Q: The target is a DUF192 domain-containing protein from unclassified Flavobacteriaceae, with this sequence: MKPHFLIFFYILLGMFFTRCGENKSSNVTQQEITFQKEGELSIINSTGEIVADFEIEIADTPYERQTGLMYRKVLQQNHAMLFVFEDSQLLNFYMKNTQIPLDLIFINDQMEIVSIYSDAQPFDQKGISSKFNSKYVLEINARESDRLAIASGMKIKFNRL

The starting minibinder is: QARRNYPKGKVDIKKLAKANGIPEKDLRLALKAAGGNDKEDQNEFLLLLGIRAQELKETGEKDPKFDRQFESLKKQAQ

This is the structural model for those sequences.
Amino acid sequence: MKPHFLIFFYILLGMFFTRCGENKSSNVTQQEITFQKEGELSIINSTGEIVADFEIEIADTPYERQTGLMYRKVLQQNHAMLFVFEDSQLLNFYMKNTQIPLDLIFINDQMEIVSIYSDAQPFDQKGISSKFNSKYVLEINARESDRLAIASGMKIKFNRL
Amino acid sequence: QARRNYPKGKVDIKKLAKANGIPEKDLRLALKAAGGNDKEDQNEFLLLLGIRAQELKETGEKDPKFDRQFESLKKQAQ
């Protein structure tokens, strides 16, 4: 009456395998540009309901707006980039050096969505027009605007941390 | 990404590195990661550095987002 040696043997084997796997994965994140939350954004429909919430990075300098999500490999489903321009104007965007497929949501100076370009393809150099004067652009993962039923006429609210 | 036209022509890598306050070696590493051997992709990255250099000249301020992105690209090439 003492089967304790067999139980200890199985526990030791399991611990040994898990320790080996853990040591090799630590370096991947140092070679990628990672998301850093700089604010929060909500999209609000005509009845005042929140239809989507995002954690945002904010691009508000010429360098940051031109670069955007270029060279990024991952955008989590609840992450977005908000581009902030000094003035309302017709905007032109592209997917040059951009490997994440995106939806582009154009927003006027009254915080209202005025147009949406869905499913912009990686590396596509074709210009994407805002079609209307816009002060903000929200970039999210491709096809999420359809999934979340985001539409022109809805409003945004955002804050900076 | 916000689209800009950029001038055609030769870029002086050494001057661009100095204007950004970065070593030329580090710029060449980041350029390799950002554009590989594709001249058009390389030119886009050089344009971005030109924009950032102008901002640094006008404001004197560092951009932590640029610093993170540059360090990541540099390390990818190593």
């Amino acid at each position: 009456m003492k089967p304790h040696f067999l139980i200890f043997f199985y526990i030791l084997l399991g611990m040994f395998f898990t320790r080996c796997g853990e040591n090799k994965s630590s370096n991947v994140t140092q070679q990628e540009i990672t998301f850093q939350k700089e604010g929060e954004l909500s999209i609000i429909n005509s009845t005042g309901e929140i239809v989507a919430d995002f954690e945002i990075e904010i691009a508000d300098t010429p360098y940051e707006r031109q670069t955007g999500l270029m060279y990024r490999k991952v955008l989590q489903q609840n992450h977005a980039m908000l581009f902030v321009f000094e003035d309302s104007q017709l905007l032109n965007f592209y997917m040059k050096n951009t490997q994440i497929p995106l939806d582009l949501i154009f927003i006027n100076d009254q915080m209202e969505i005025v147009s949406i370009y869905s499913d912009a393809q990686p590396f596509d150099q074709k210009g994407i027009s805002s079609k209307f004067n816009s002060k903000y652009v929200l970039e999210i993962n491709a096809r999420e605007s359809d999934r979340l039923a985001i539409a022109s006429g809805m409003k945004i609210k955002f804050n900076r941390l | 990404q916000a689209r800009r036209n950029y001038p055609k022509g030769k870029v002086d890598i050494k001057k661009l590195a100095k204007a950004n306050g970065i070593p030329e070696k580090d710029l060449r590493l980041a350029l390799k990661a950002a554009g590989g051997n594709d001249k058009e992709d390389q030119n886009e990255f050089l344009l971005l550095l030109g924009i950032r250099a102008q901002e640094l000249k006008e404001t004197g301020e560092k951009d932590p987002k640029f610093d993170r992105q540059f360090e990541s690209l540099k390390k990818q090439a190593q």

A: All structures and effects on binding described here come from computer prediction, not laboratory measurement.

Q: Would you expect the first trial, E44Q/L73G, to loosen this binder's hold on the target?

A: Yes, the predicted hold is far looser, and no reliable complex emerges. The binder's Glu44, in helix 3, hydrogen-bonds to the target's Gln66 and Tyr94 and forms a salt bridge with Lys96, which neutral glutamine cannot keep. Glycine removes the binder's Leu73 contact with target Tyr71 and may destabilize helix 4. Either substitution could be responsible, and the starting sequence remains the working design.

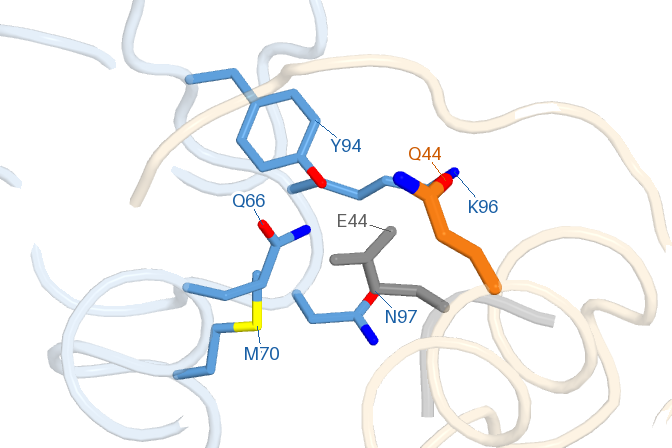
E44Q is overlaid on the starting pose near target Gln66, Tyr94 and Lys96, with the old side chain gray, the new one orange and target residues blue. In every panel, a dashed line is a polar contact in that particular model; a bond that most other predictions lack is treated as absent in the text.

Q: True or false: the L31A/S72A variant binds less tightly than the working design does.

A: True; predicted binding is much weaker, with no dependable pose, so the pair is dropped. The binder's Ser72, in helix 4, hydrogen-bonds to the backbone of target Gln31, a bond alanine cannot make. The binder's Leu31, in helix 2, has no consistent target contact but might support the fold. This trial cannot separate the two effects.

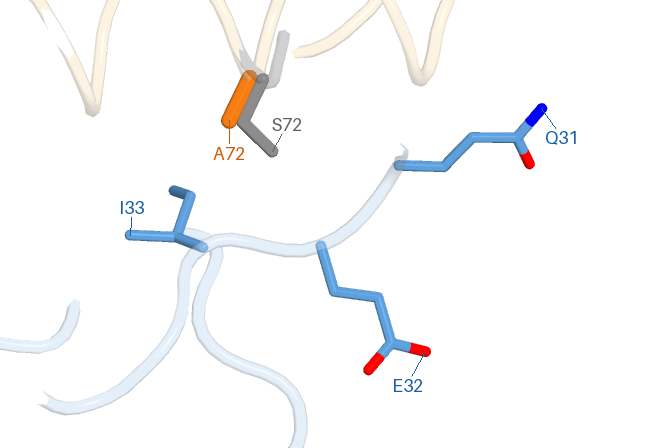
S72A is overlaid on the starting pose beside target Gln31, Glu32 and Ile33.

Q: Tell me if E44N/L48S compromises binding.

A: Yes, predicted binding is compromised, and the pair is set aside. The binder shifts, and its shorter Asn44 only grazes target Gln66, without the Lys96 salt bridge. The binder's Leu48, in helix 3, lies against target Tyr63, Gln66, Thr67 and Tyr71. Serine there hydrogen-bonds to Gln66 but loses Thr67 and Tyr71, seemingly a poor trade for a broad nonpolar contact.

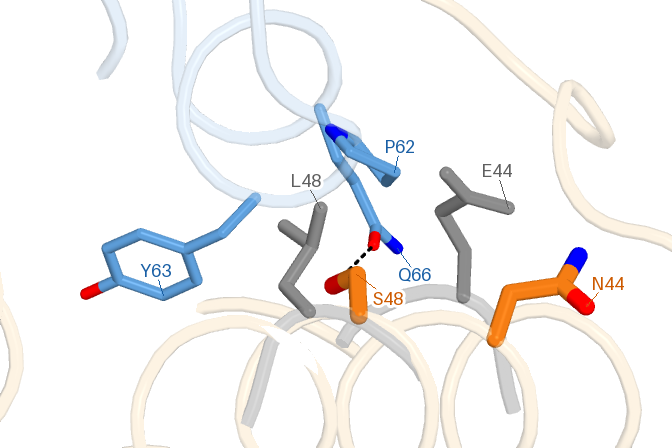
E44N/L48S is shown near target Pro62, Tyr63 and Gln66, with the old binder overlaid on the new pose.

Q: Would you expect R4S to loosen the hold?

A: No, it tightens the predicted hold and enters the working design. In the binder's N-terminal loop, Arg4 merely rests against target Gln66, whereas Ser4 hydrogen-bonds to it. A short polar side chain appears to suit this spot better than a long, flexible, charged one.

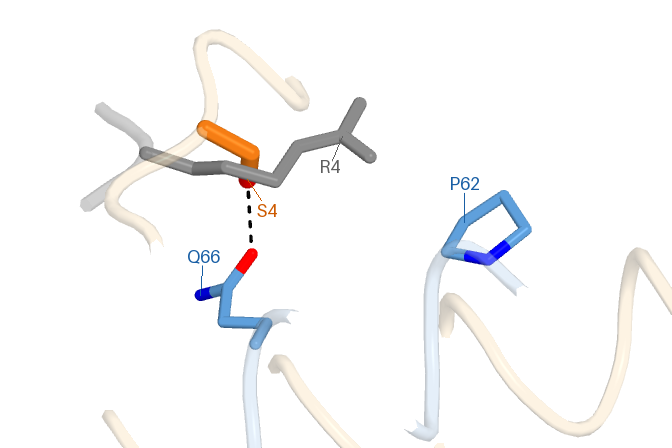
R4S is shown beside target Pro62 and Gln66.

Q: True or false: F45D/F66L binds less tightly than the working design.

A: True, by a wide predicted margin, leaving no trustworthy pose or reason to keep it. The binder's Phe45, in helix 3, meets target Tyr71, and its Phe66, in helix 4, meets target Tyr63. Aspartate puts a charge against one ring, while leucine offers the other a smaller, nonaromatic partner. Either could disturb the fit.

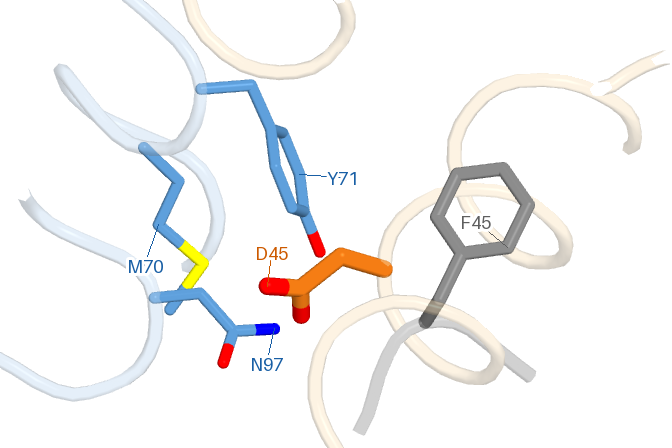
F45D is overlaid on the earlier pose near target Met70, Tyr71 and Asn97.

Q: Tell me if R68P/L73A compromises binding.

A: Yes, severely in the prediction, which finds no convincing arrangement, so neither is kept. The binder's Arg68 hydrogen-bonds to target Gln36 and forms a salt bridge with Glu57. Proline can do neither and is likely to disrupt helix 4. Alanine also shortens the binder's Leu73 side chain, which reaches target Tyr71.

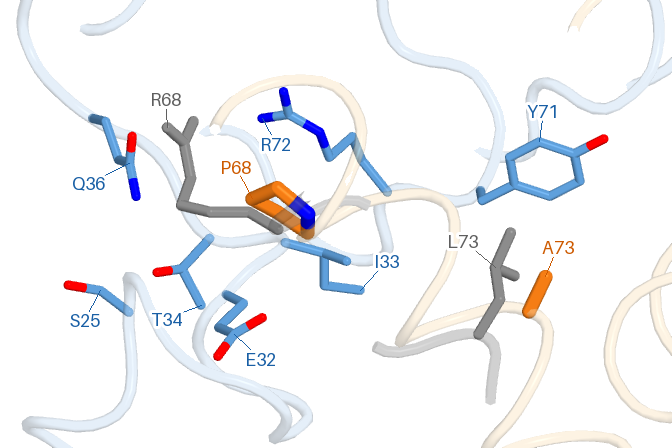
R68P/L73A is shown with target residues including Ile33, Gln36, Tyr71 and Arg72.

Q: Would you expect E55S/F66L to loosen the hold?

A: Yes, the modelled hold loosens greatly, the pose becomes uncertain, and the working design stands. The binder's Glu55, in helix 3, touches target Pro62 and hydrogen-bonds to the backbone of Tyr63; serine may be too short to do so. F66L has now appeared in two poor variants, which makes it a suspect, though it never appears alone.

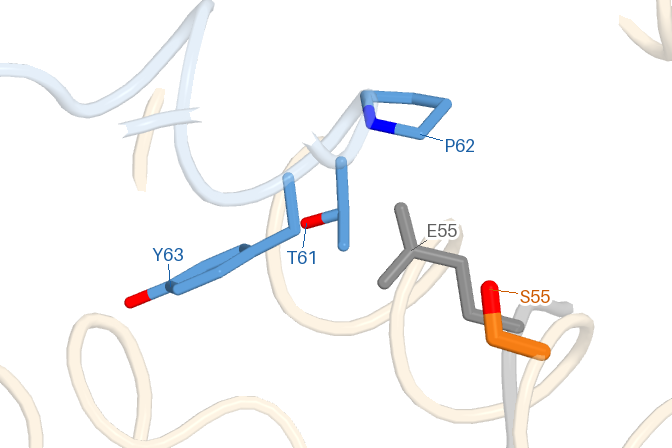
E55S is overlaid on the earlier pose near target Thr61, Pro62 and Tyr63.

Q: True or false: A2L binds less tightly than the working design.

A: True, it is predicted to bind far less tightly and is discarded. Like Ala2, the binder's Leu2 makes a backbone hydrogen bond with target Arg65 and touches Phe85 and Phe93. Elsewhere a few contacts go, including binder Gln1 with target Tyr94. Crowding is possible, but the contacts do not explain so large a drop.

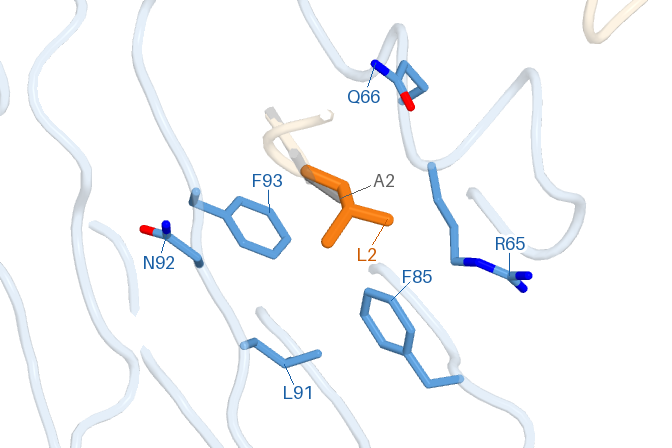
A2L is shown among target residues including Arg65, Phe85 and Phe93.

Q: Tell me if L48V/K75A compromises binding.

A: Yes, predicted binding suffers heavily, with no credible pose, and the pair is rejected. Valine is shorter than the binder's Leu48 and less suited to a helix, so it may fail to span target Tyr63 and Tyr71. The binder's Lys75, in helix 4, only brushes target Gln31, making position 48 the likelier cause.

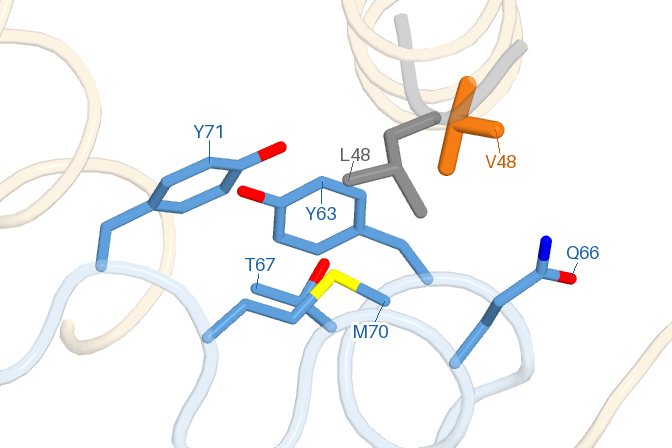
L48V is overlaid on the earlier pose near target Tyr63, Gln66, Thr67 and Tyr71.

Q: Would you expect D41Y/L48D to loosen the hold?

A: Yes, drastically in the model, which cannot place the binder reliably; neither is retained. The binder's Asp41, in helix 3, sits against target Asn97, where tyrosine adds considerable bulk. Aspartate at binder position 48 would push a charge between two target tyrosines. Every replacement of Leu48 so far fares worse, though always alongside another substitution.

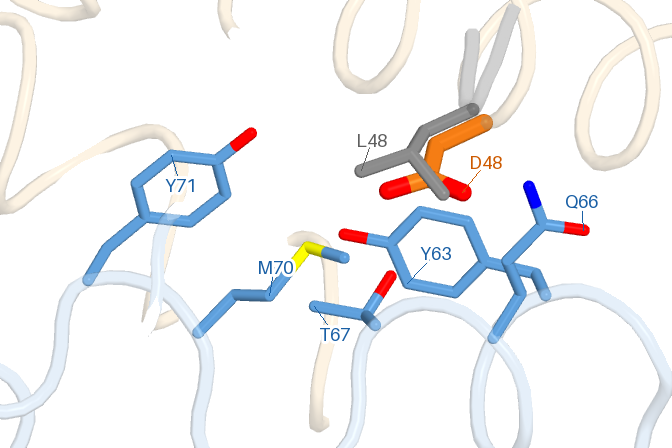
L48D is overlaid on the earlier pose near target Tyr63, Thr67 and Tyr71.

Q: True or false: E44S binds less tightly than the working design.

A: True; computed binding falls sharply, no pose is well defined, and glutamate stays. This isolates the binder's Glu44. Serine lacks the charge to pair with target Lys96 and probably the reach to bridge Gln66 and Tyr94. Together with the glutamine and asparagine variants, this suggests the site wants a long, acidic side chain.

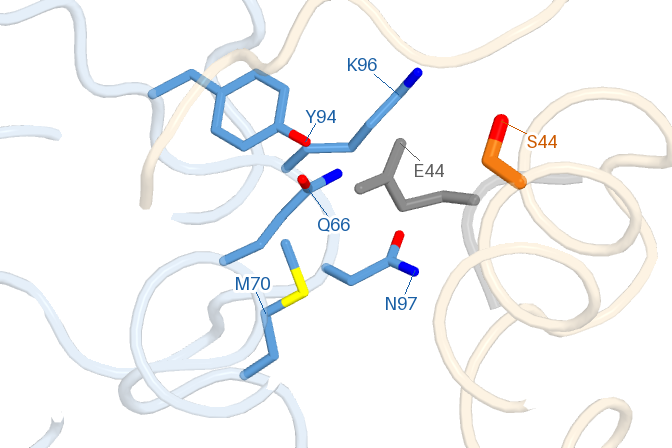
E44S is overlaid on the earlier pose near target Gln66, Tyr94 and Lys96.

Q: Tell me if Q1W/R3I compromises binding.

A: Yes, predicted binding weakens, and the pair is left behind. The binder's Gln1 hydrogen-bonds to target Glu139 and the backbones of Leu69 and Tyr94. Trp1 instead lies by target Phe85 and Phe93, where binder Ala2 sat. Ala2 moves to target Asn92, taking over binder Arg3's backbone bond, and Ile3 meets target Gln66. The loop seems to slip by one residue, giving up its polar anchor.

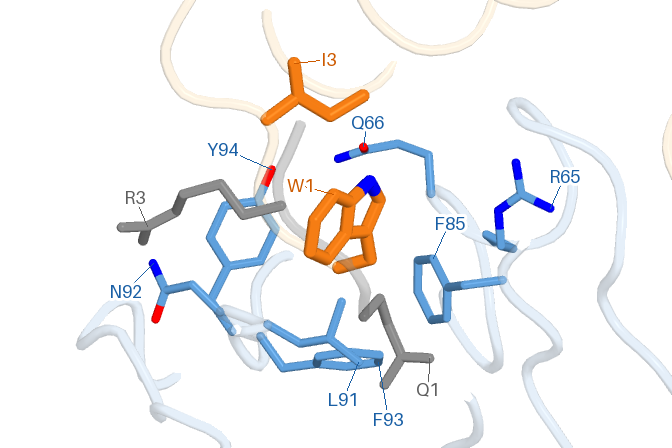
Q1W/R3I is shown among target residues including Gln66, Phe85, Asn92 and Phe93.

Q: Would you expect S72A/K75A to loosen the hold?

A: No, the predicted hold tightens, and both join the working design. The binder's Ala72 gives up serine's hydrogen bonds to the target backbone but nestles against Glu32 and Ile33. Its Ala75 makes fuller contact with target Gln31 than lysine did. Small, helix-favoring residues may let helix 4 settle closer, though neither earns the credit alone. In hindsight, L31A and L48V look like the harmful partners in the earlier pairs.

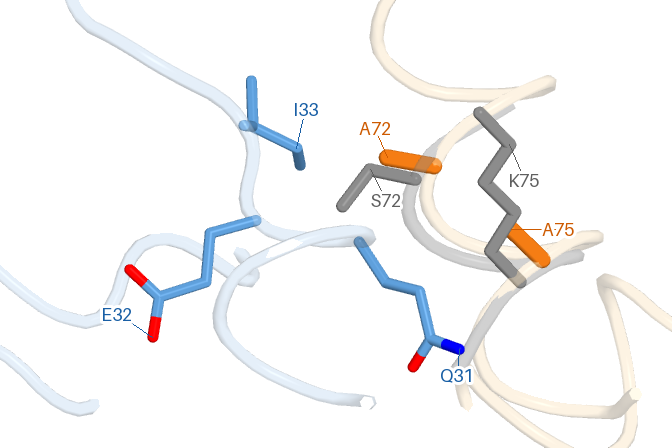
S72A/K75A is shown beside target Gln31, Glu32 and Ile33.

Q: True or false: K57A/Q69M binds less tightly than the working design.

A: True, the prediction is much poorer and yields no reliable pose, so the pair is dropped. The binder's Gln69, in helix 4, touches target Ile33 and Tyr71 and hydrogen-bonds to Tyr63, a bond methionine would forfeit. The binder's Lys57, in helix 3, has no lasting target contact, so any effect there is probably indirect.

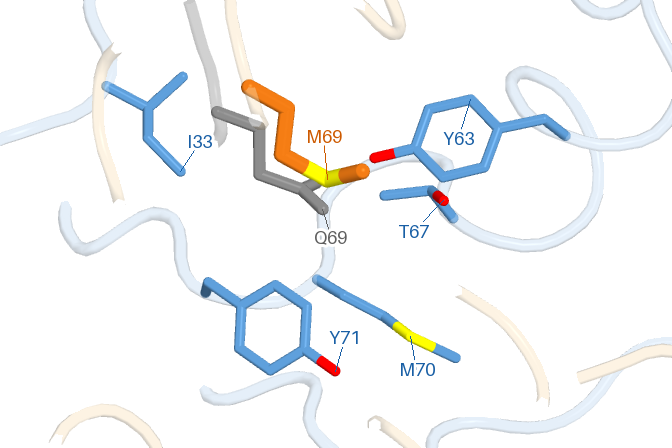
Q69M is overlaid on the earlier pose near target Ile33, Tyr63 and Tyr71.

Q: Tell me if S4A compromises binding.

A: Yes, modelled binding is compromised, so serine stays. The binder's Ala4 loses the hydrogen bond to target Gln66 and only skims that residue and Tyr94. Since both arginine and alanine fare worse than serine, the hydroxyl probably matters, beyond small size alone.

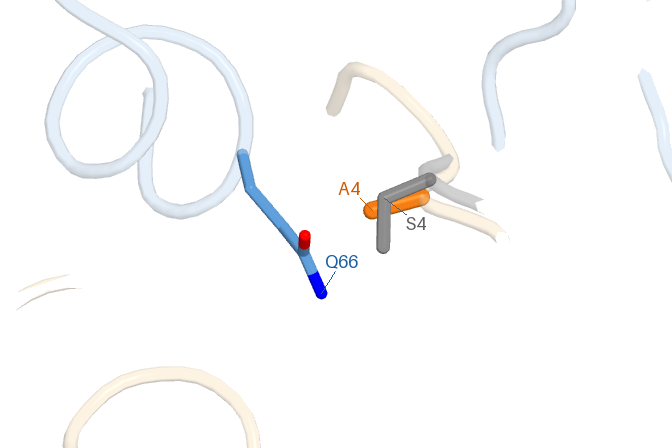
S4A is shown beside target Gln66.

Q: Would you expect D63N/Q69M to loosen the hold?

A: No, it tightens in the prediction, and both are carried forward. The binder's Asp63, in the loop before helix 4, sits near the like-charged target Glu64; asparagine replaces that likely repulsion with a hydrogen bond. The binder's Met69 fits against target Ile33, Tyr63 and Tyr71, a setting suited to a flexible nonpolar chain. Binder Glu55 also gains a hydrogen bond to target Thr61. The credit cannot be divided, but K57A now looks the likelier problem in the earlier pair.

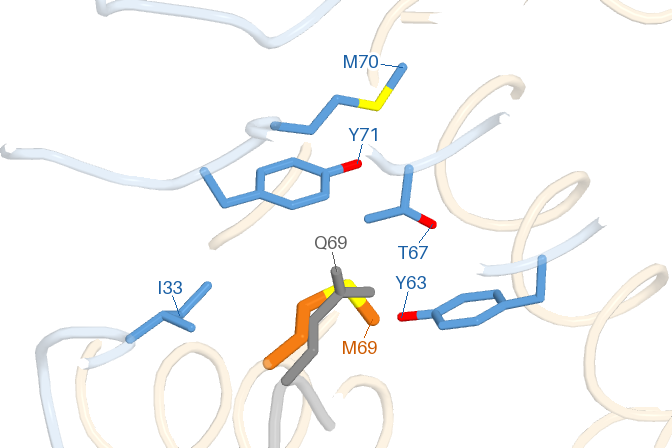
Q69M is shown among target residues including Ile33, Tyr63 and Tyr71.

Q: True or false: R68D binds less tightly than the working design.

A: True, predicted binding is weaker, and arginine is retained. The binder's Asp68 loses the salt bridge to target Glu57 and the hydrogen bonds to Gln36 and the Thr34 backbone, making only glancing contact with Ile33 and Gln36. Those bonds apparently outweigh arginine's closeness to the positive target Arg72.

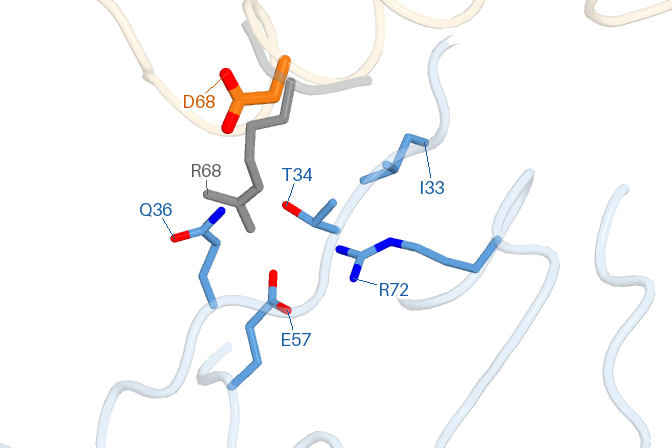
R68D is shown near target Thr34, Gln36, Glu57 and Arg72.

Q: Tell me if E71I/A75I compromises binding.

A: Yes, predicted binding drops steeply, and neither is adopted. In helix 4, the binder's Ile71 loses glutamate's faint contact with target Gln30, and its Ile75 meets target Gln31 less fully than alanine does. Two bulky, branched residues may unsettle the helix, but these small contact changes do not account for the size of the loss.

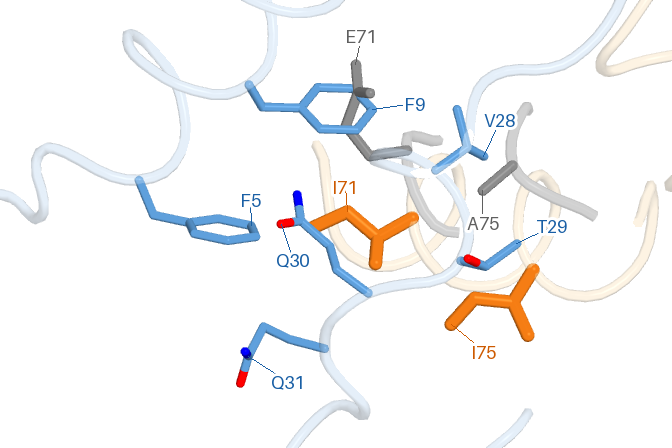
E71I/A75I is shown near target Gln30 and Gln31, with the old binder overlaid on the new pose.

Q: Which design is best overall?

A: The working design carrying R4S/D63N/Q69M/S72A/K75A has a confidently modelled interface and is predicted to bind far better than the start. Its sequence is: QARSNYPKGKVDIKKLAKANGIPEKDLRLALKAAGGNDKEDQNEFLLLLGIRAQELKETGEKNPKFDRMFEALKAQAQ

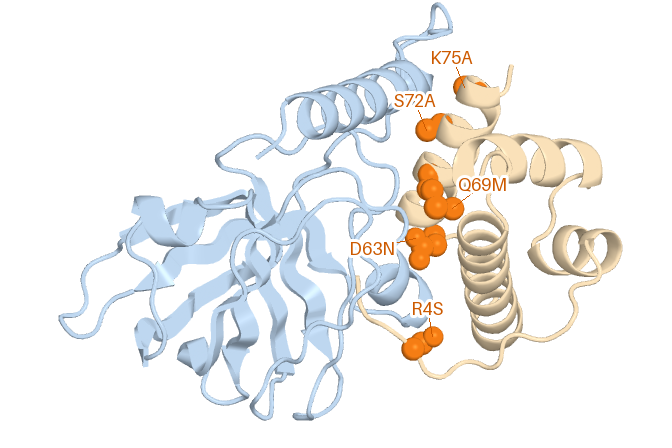
The final complex is shown with the target pale blue, the binder pale orange and the side chains that differ from the start as orange spheres.

Q: What does this target want from a binder?

A: The predictions favor an N-terminal loop with Gln1 as a polar anchor, a small Ala2, and Ser4 bonding to target Gln66. They favor a long acidic residue at binder position 44 for target Lys96, and arginine at 68 for target Gln36 and Glu57. Around target Tyr63 and Tyr71, they favor the binder's nonpolar Phe45, Leu48, Phe66, Met69 and Leu73, although that evidence comes from paired substitutions. So does the preference for neutral Asn63 facing target Glu64, and for alanines at 72 and 75 along target Gln31 to Ile33.

They disfavor bulk at the binder's first two positions, removing the charge at 44, reversing it at 68, and shrinking or charging the residues that cover the target's tyrosines. They also suggest caution with binder residues such as Leu31 and Lys57, which may matter without steadily touching the target.